# Tuning a nanobody against a bacterial DNA-binding protein

The target is a DNA-binding protein from Pseudomonadota, or possibly one domain of it. The binding site spans several helices and the loops around them, mixing hydrophobic and charged side chains.

Target sequence: MDTEGFDPQKLHGAPPLMPWPKFAEWIGMGDEPIVVRTWLDRGYLPSQKVGKRTMVNVALLHQQLLEQEWTL

The binder is a 118-residue nanobody, with three variable loops (CDR1, CDR2 and CDR3) on a supporting framework.

Starting sequence: EVKLVESGGGLVQPGGSLRLSCAASGFTISNYPMGWYRQTPGKQRDLVADIDTKGDPYYGDSVKGRFTISRDNTKNTVYLQMNSLKPEDTAVYYCAAISTSRFLFFYWGQGTQVTVSS

In silico complex, binder last:
């Protein structure tokens, strides 16, 4: 069983927009690009186009993570 | 402890059917997108199907029309109905859950082998 987590404190100092392949490497998912691409296509991560590139909106992700209310 | 446990794999002839199950424990799946991915040796994991918290499914092109993903939040379980199986569907199938909320992370199960051959 493999589990992976991302430390949200790494969001401090990150650029506000990040190309999605760089984001995948940054969170330790560089070897799973299809998984990360699926998250983007399904709207699970905030993103925007800059030219032809899909950029993860790291600033908005950080804001969403800080403001998210967990419902269990 | 968070766990995802896949079951229902096995050997089946081409054209046959299998139903995979993914039982979750340690968390409640109702708040998380769930998915099935598959992997053959030496290759990256490939998307099979994804289902969001509202039950809206999304399929990889090679399985569309043949596979159906579903979730049963009362049983904390995700299913994959696989029909019209082909030798190309042979792989280890992994259940996955993603959380992008307070902690950006995902979980894999251990995988279940599906083999389609004569």
């Amino acid at each position: 069983m493999d589990t992976e987590g991302f430390d949200p404190q790494k969001l401090h100092g990150a650029p506000p927009l990040m190309p999605w392949p760089k984001f995948a490497e940054w969170i330790g998912m560089g070897d799973e690009p299809i998984v990360v691409r699926t998250w983007l296509d399904r709207g699970y991560l905030p993103s925007q186009k800059v030219g032809k590139r899909t950029m993860v909106n790291v600033a908005l992700l950080h804001q969403q993570l800080l403001e998210q209310e967990w419902t269990l | 402890e968070v766990k995802l446990v896949e079951s229902g794999g096995g050997l089946v002839q081409p054209g046959g059917s299998l139903r995979l199950s993914c039982a979750a424990s340690g968390f409640t799946i109702s708040n998380y997108p769930m998915g099935w991915y598959r992997q053959t040796p030496g290759k990256q994991r490939d998307l099979v199907a994804d289902i969001d918290t509202k039950g809206d499914p999304y399929y990889g092109d090679s399985v569309k029309g043949r596979f159906t993903i579903s979730r049963d939040n009362t049983k904390n379980t995700v299913y994959l109905q696989m029909n019209s199986l082909k030798p190309e569907d042979t792989a280890v199938y992994y259940c996955a859950a993603i959380s992008t909320s307070r902690f950006l992370f995902f979980y894999w199960g251990q995988g279940t082998q599906v083999t389609v051959s004569s």

Residues are numbered sequentially along each chain, not by an antibody scheme. All structures and outcomes here come from computational predictions of the interface, not from measurements. Each step makes one or more substitutions in the template, meaning the best nanobody so far.

## Step 1: Asp50Gly

Asp50, in CDR2, lies against the target's Arg42 and Tyr44, forming a salt bridge with the first and a hydrogen bond with the second. With glycine in its place, predicted affinity is much lower, and the nanobody has no reliable position on the target. Glycine has no side chain to make either bond, which probably explains the loss. The starting design remains the template.

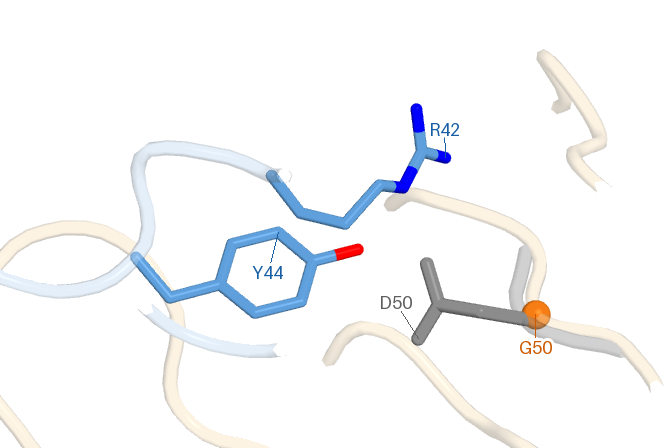
Asp50Gly overlaid on the template's pose, with the old side chain in gray, the new residue in orange, and target Arg42 and Tyr44 in blue. Each close-up shows one of several predicted models, with close polar atoms joined by dashes; the description keeps to bonds found in a majority of the models.

## Step 2: Tyr58His

Histidine replaces Tyr58, another CDR2 residue resting on target Arg42. Predicted affinity drops sharply, the binding geometry becomes uncertain, and tyrosine stays. Aromatic rings often pair well with arginine's flat, charged tip, and histidine's smaller, more polar ring may fit this spot poorly.

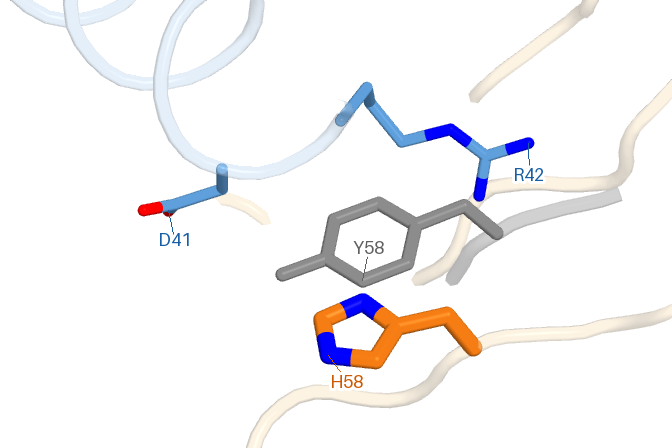
Tyr58His beside target Asp41 and Arg42.

## Step 3: Arg102Ile

Arg102, in CDR3, only grazes the target's Pro8, Leu65, Gln68 and Trp70. Changing it to isoleucine lowers predicted affinity, so the template keeps arginine. The variant cannot be placed with confidence, and the faint original contacts do not explain why.

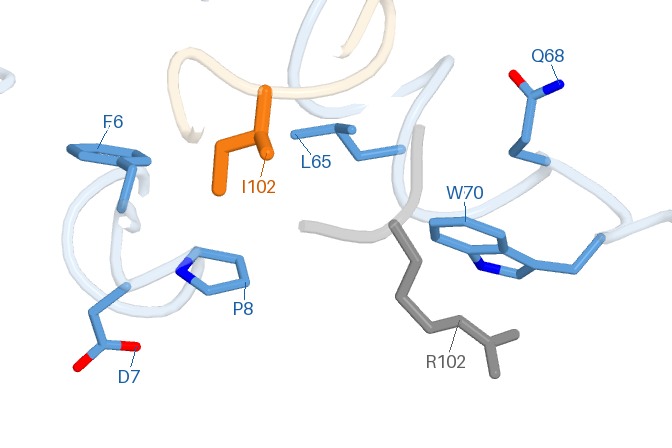
Arg102Ile overlaid on the template's pose, near target Pro8, Leu65, Gln68 and Trp70.

## Step 4: Ile98Phe

Phenylalanine takes the place of Ile98, a CDR3 residue that sits against target Trp39 and Tyr44. Predicted affinity is higher, and this design becomes the template.

Phe98 keeps both aromatic neighbors and also reaches target Leu45, while the binder's Asp52 gains a salt bridge to target Arg42. The larger, flat side chain likely fills this hydrophobic patch more completely.

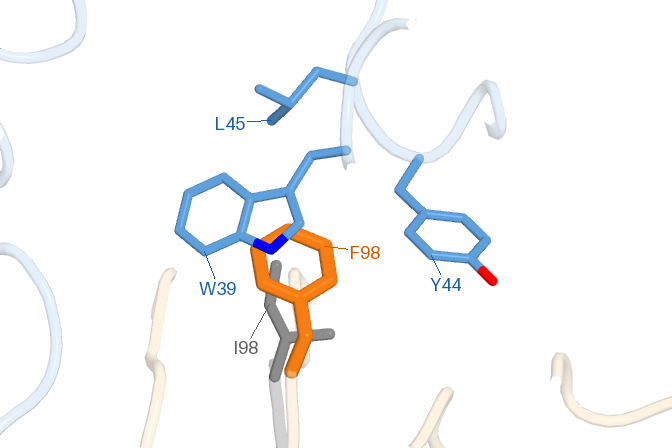
Ile98Phe with target Trp39, Tyr44 and Leu45.

## Step 5: Thr100Val

Thr100, in CDR3, shares a backbone hydrogen bond with target Gln68. Valine, similar in shape but without the hydroxyl, leaves predicted affinity about the same. The bond is gone, and Val100 merely brushes target Tyr44, Leu45, Leu65 and Gln68. A little hydrophobic contact may offset the lost polar one. The template keeps threonine.

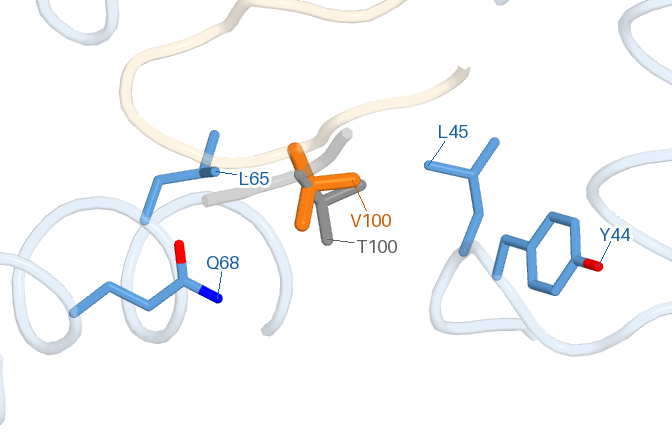
Thr100Val among target Tyr44, Leu45, Leu65 and Gln68.

## Step 6: Phe106Asp

This step puts aspartate at CDR3 position 106, where phenylalanine nestles against target Met29, Val35 and Trp39. The result is far lower predicted affinity, with no trustworthy model of the complex, so Phe106 stays. The likely cost is twofold: a large nonpolar contact disappears, and a charge that prefers water faces an oily surface.

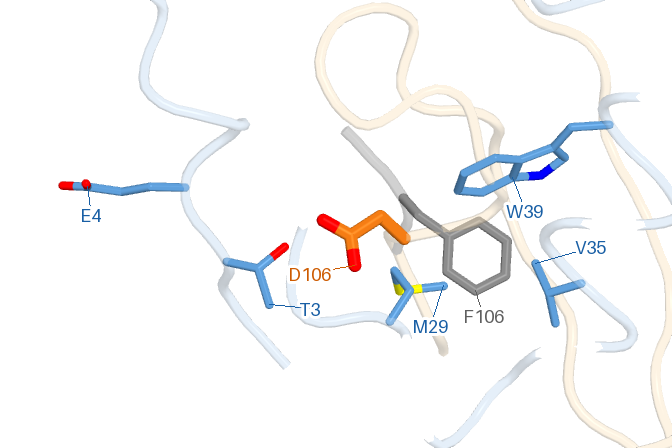
Phe106Asp overlaid on the template's pose, near target Met29, Val35 and Trp39.

## Step 7: Ile51Trp + Tyr58Thr + Thr100Tyr

In CDR2, Ile51 scarcely meets target Arg42 and Tyr44, while Tyr58 leans on that same arginine. In CDR3, Thr100 has its backbone hydrogen bond to target Gln68. With tryptophan, threonine and tyrosine at these respective positions, predicted affinity is much lower, and none is kept.

No clear binding arrangement emerges. Losing Tyr58 is a plausible cause given step 2, but the two bulky additions could also contribute.

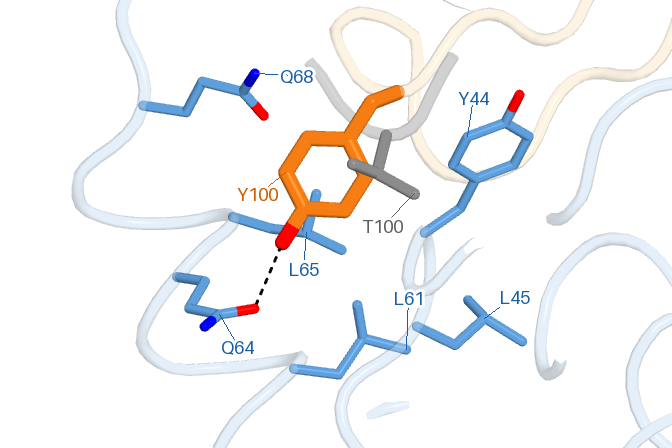
Thr100Tyr with target Tyr44, Leu45, Leu61, Gln64, Leu65 and Gln68.

## Step 8: Ser101His

Ser101, in CDR3, also has a backbone hydrogen bond with target Gln68. Predicted affinity hardly moves when it becomes histidine. His101 makes the same bond, suggesting that this contact depends little on the side chain. Serine stays in the template.

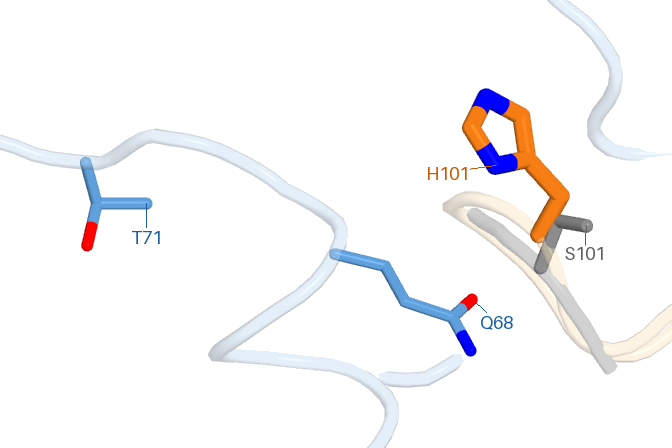
Ser101His beside target Gln68 and Thr71.

## Step 9: Tyr32Ser + Thr100Leu + Phe103Val

Tyr32, in CDR1, lightly touches target Thr71 and Leu72. In CDR3, Thr100 bonds to target Gln68, and Phe103 lies against target Gly5, Pro8 and Trp70. Swapping them for serine, leucine and valine leaves predicted affinity essentially unchanged, and the template stands.

Ser32 has no lasting contact, Leu100 meets target Leu61, and Val103 sits on target Gly5 and Phe6. Elsewhere, the binder's Asp50 picks up target Thr38, while its Phe98 loses target Leu45. Gains and losses may cancel, but their separate effects are unknown.

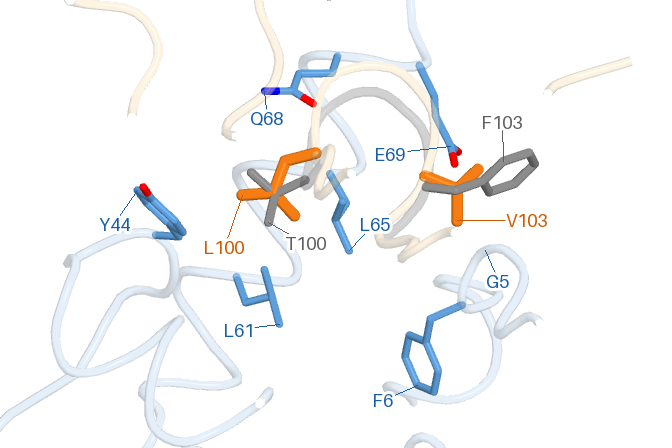
Phe103Val and Thr100Leu near target Gly5, Phe6, Leu61, Leu65 and Gln68.

## Step 10: Tyr58Gln

Glutamine now stands in for the CDR2 tyrosine that rests on target Arg42. Predicted affinity falls steeply, and the substitution is dropped. The modelled complex is too uncertain to show new contacts, but a flexible amide presumably cannot reproduce the tyrosine ring's fit against the arginine.

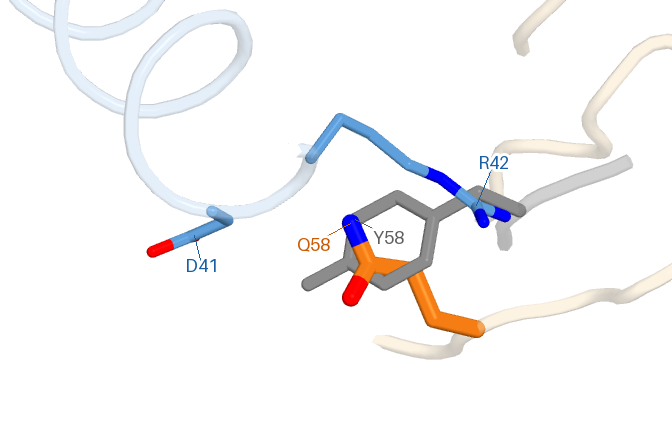
Tyr58Gln beside target Asp41 and Arg42.

## Step 11: Phe98Val

The template's Phe98 touches target Trp39, Tyr44 and Leu45. Valine here gives lower predicted affinity, so phenylalanine is retained. Val98 reaches only Trp39, and the binder's Ser101 loses its backbone hydrogen bond to target Gln68. Together with step 4, this suggests that the patch suits a broad aromatic ring better than a short, branched side chain.

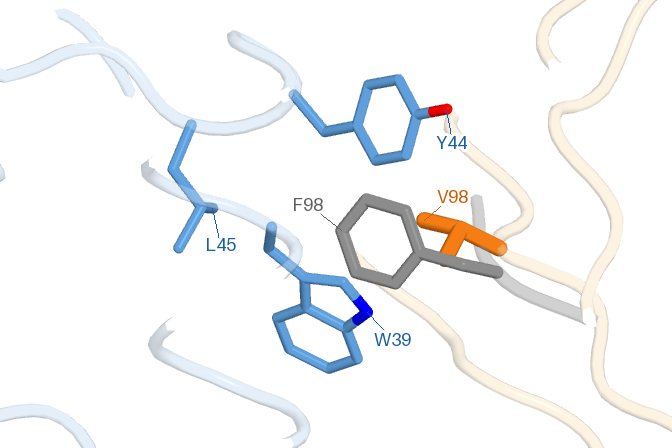
Phe98Val with target Trp39, Tyr44 and Leu45.

## Step 12: Tyr58Trp

Tryptophan brings a larger ring system to the place where the binder's Tyr58 meets target Arg42. Predicted affinity is far lower, with no dependable placement of the nanobody, and Tyr58 stays. Being aromatic is apparently not enough: tyrosine's particular size, shape or hydroxyl may be what counts.

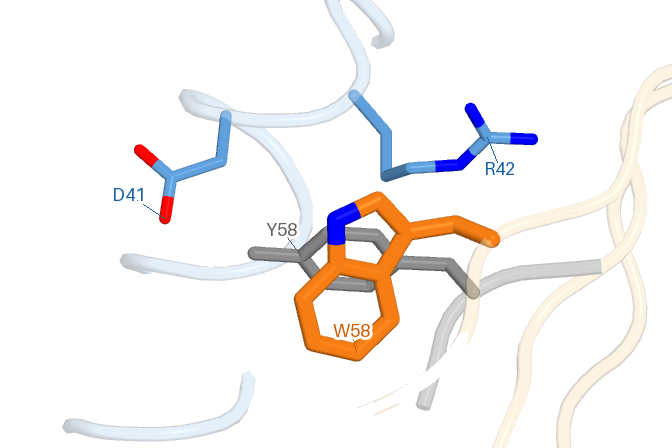
Tyr58Trp beside target Asp41 and Arg42.

## Step 13: Asp50Glu + Phe98Arg + Arg102Lys

In the template, Asp50 bonds to target Arg42 and Tyr44, Phe98 covers target Trp39, Tyr44 and Leu45, and Arg102 now rests on target Trp70. Replacing them with glutamate, arginine and lysine sends predicted affinity much lower, and all three substitutions are discarded.

The way this variant would dock is unclear. Two substitutions preserve charge but alter reach, while Phe98Arg brings a charge to a hydrophobic patch. Any of them could be responsible.

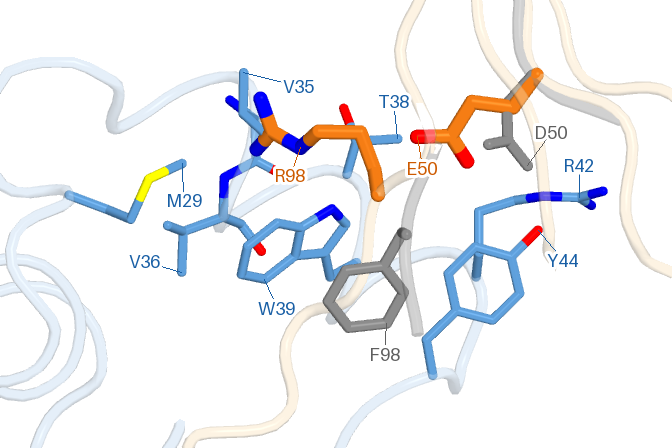
Asp50Glu and Phe98Arg overlaid on the template's pose, near target Thr38, Trp39, Arg42 and Tyr44.

## Step 14: Pro33Ala + Thr100Leu + Leu104Ile

Pro33, in CDR1, touches target Tyr44, and Thr100 has its bond to target Gln68. Leu104, in CDR3, contacts target Phe23 and Ile27 and forms a backbone-to-backbone hydrogen bond with target Phe6. With alanine, leucine and isoleucine in their places, predicted affinity rises, and all three enter the template.

Ala33 still touches target Tyr44. Leu100 trades the hydrogen bond for contact with target Leu45, Leu61 and Leu65. Ile104 keeps its backbone bond and now lies against target Met1 and Phe6. Better hydrophobic packing is a reasonable explanation, though this step cannot credit any single substitution.

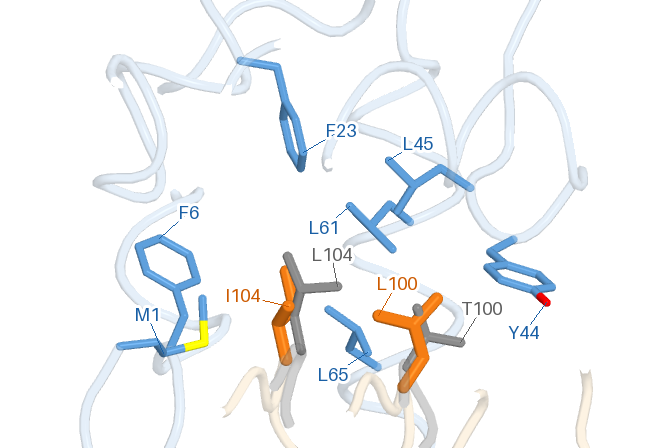
Leu104Ile and Thr100Leu with target Met1, Phe6, Phe23, Leu45, Leu61 and Leu65.

## Step 15: Tyr58Gly

Glycine removes the side chain that the binder's Tyr58 lays against target Arg42. Predicted affinity comes out much lower, and the template is unchanged. Gly58 hardly reaches the arginine, and other packing disappears too: Asp50 with target Tyr44, Phe103 with target Gly5, and Trp108 with target Glu32. Such scattered losses suggest that the tyrosine helps seat the whole nanobody.

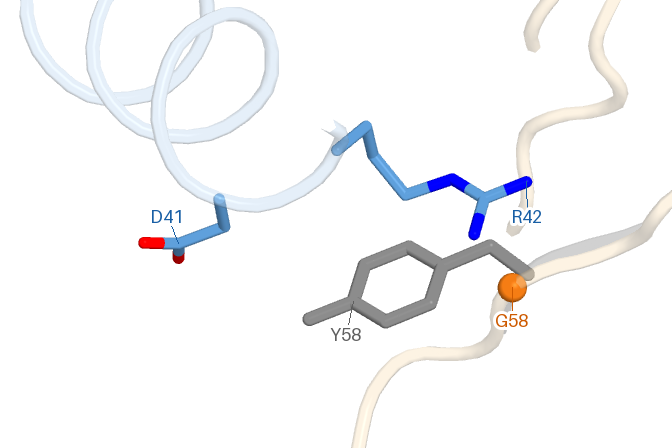
Tyr58Gly beside target Asp41 and Arg42.

## Step 16: Phe105Tyr

Phe105, in CDR3, lies along Glu4 and Gly5 in the target's N-terminal loop. Adding a hydroxyl to make tyrosine gives higher predicted affinity, and the substitution is carried forward. Tyr105 touches Gly5 and shows no new hydrogen bond, so the contacts do not explain the gain. A more polar ring may simply suit this acidic stretch.

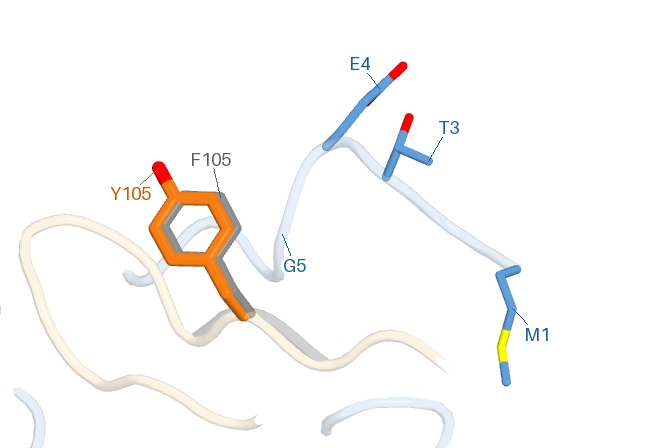
Phe105Tyr with target Met1, Thr3, Glu4 and Gly5.

## Step 17: Phe103Arg

Arginine replaces CDR3's Phe103, which in this template runs along target Gly5, Phe6, Asp7 and Pro8. Predicted affinity is higher, making this the new template.

Arg103 keeps those contacts, adds a salt bridge to target Asp7, and hydrogen-bonds to the backbone of target Glu4 and Gly5. The binder's framework Tyr37 also gains contact with target Ile34. Arginine probably suits this loop because its long stem can pack while its positive tip engages a carboxylate and backbone carbonyls.

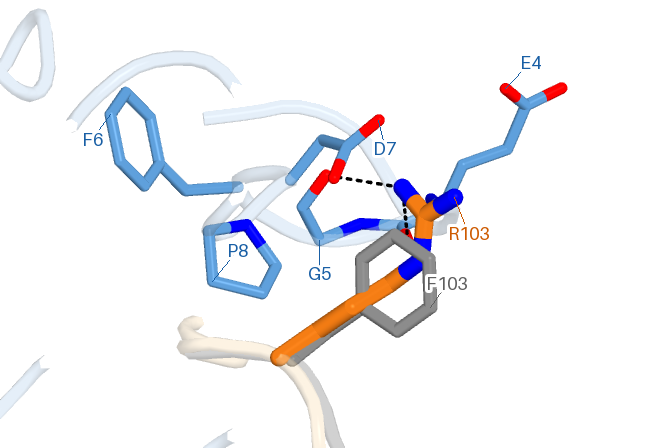
Phe103Arg along target Glu4, Gly5, Phe6, Asp7 and Pro8.

## Step 18: Ile104Leu

The binder's Ile104 touches target Met1, Phe6 and Leu65, and its backbone pairs with that of Phe6. Restoring the original leucine lowers predicted affinity, so isoleucine stays.

Leu104 preserves the backbone bond but sits against target Trp39 instead. Since the two residues are isomers, the position of the branch likely decides the fit. This isolates one substitution from step 14 and supports a contribution from Ile104, at least in the present template.

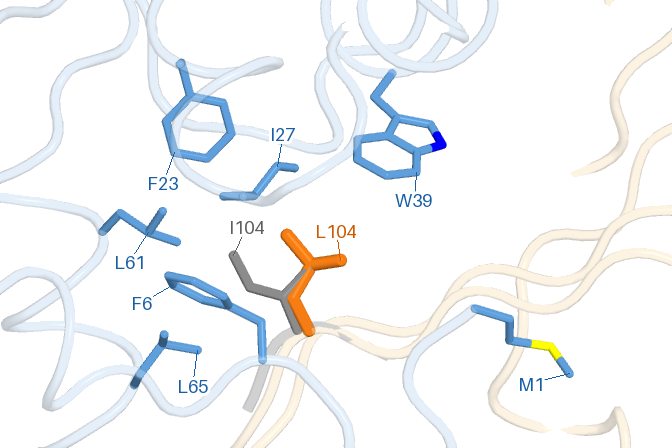
Ile104Leu among target Met1, Phe6, Phe23, Ile27, Trp39 and Leu65.

## The resulting design

The best design is the one from step 17, carrying Pro33Ala + Ile98Phe + Thr100Leu + Phe103Arg + Leu104Ile + Phe105Tyr. Its predicted affinity is much higher than the starting design's, and its interface is modelled with confidence.

Final sequence: EVKLVESGGGLVQPGGSLRLSCAASGFTISNYAMGWYRQTPGKQRDLVADIDTKGDPYYGDSVKGRFTISRDNTKNTVYLQMNSLKPEDTAVYYCAAFSLSRRIYFYWGQGTQVTVSS

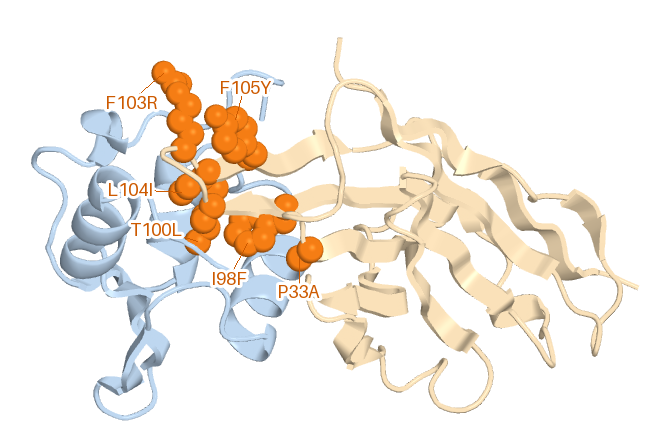
The whole final complex, with the target in pale blue, the binder in pale orange, and side chains that differ from the start as orange spheres.

## What this target wants from a binder

Around target Arg42 and Tyr44, the predictions favor an acidic CDR2 with tyrosine at position 58. The binder's Asp50, Asp52 and Asp56 all form salt bridges with that arginine, and every replacement tried for Tyr58, larger or smaller, comes with much lower predicted affinity. Framework residues Tyr37, Gln44, Arg45, Leu47 and Trp108 contact the target between Glu32 and Thr38, though no step tests them.

On the target's hydrophobic surface, the predictions favor well-fitted nonpolar side chains in CDR3: phenylalanines at 98 and 106 against target Trp39, and isoleucine at 104 against target Phe6. Leucine fits at 100, near target Leu65, although neither its contribution nor that of Ala33 is isolated. Along the target's acidic N-terminal loop, the preferred binder residues are arginine at 103 and tyrosine at 105.

The predictions argue against stripping the side chain from the binder's Asp50, replacing Tyr58, shrinking Phe98, or putting a negative charge at 106. Isoleucine at 102 and leucine at 104 carry smaller predicted costs and are also best avoided.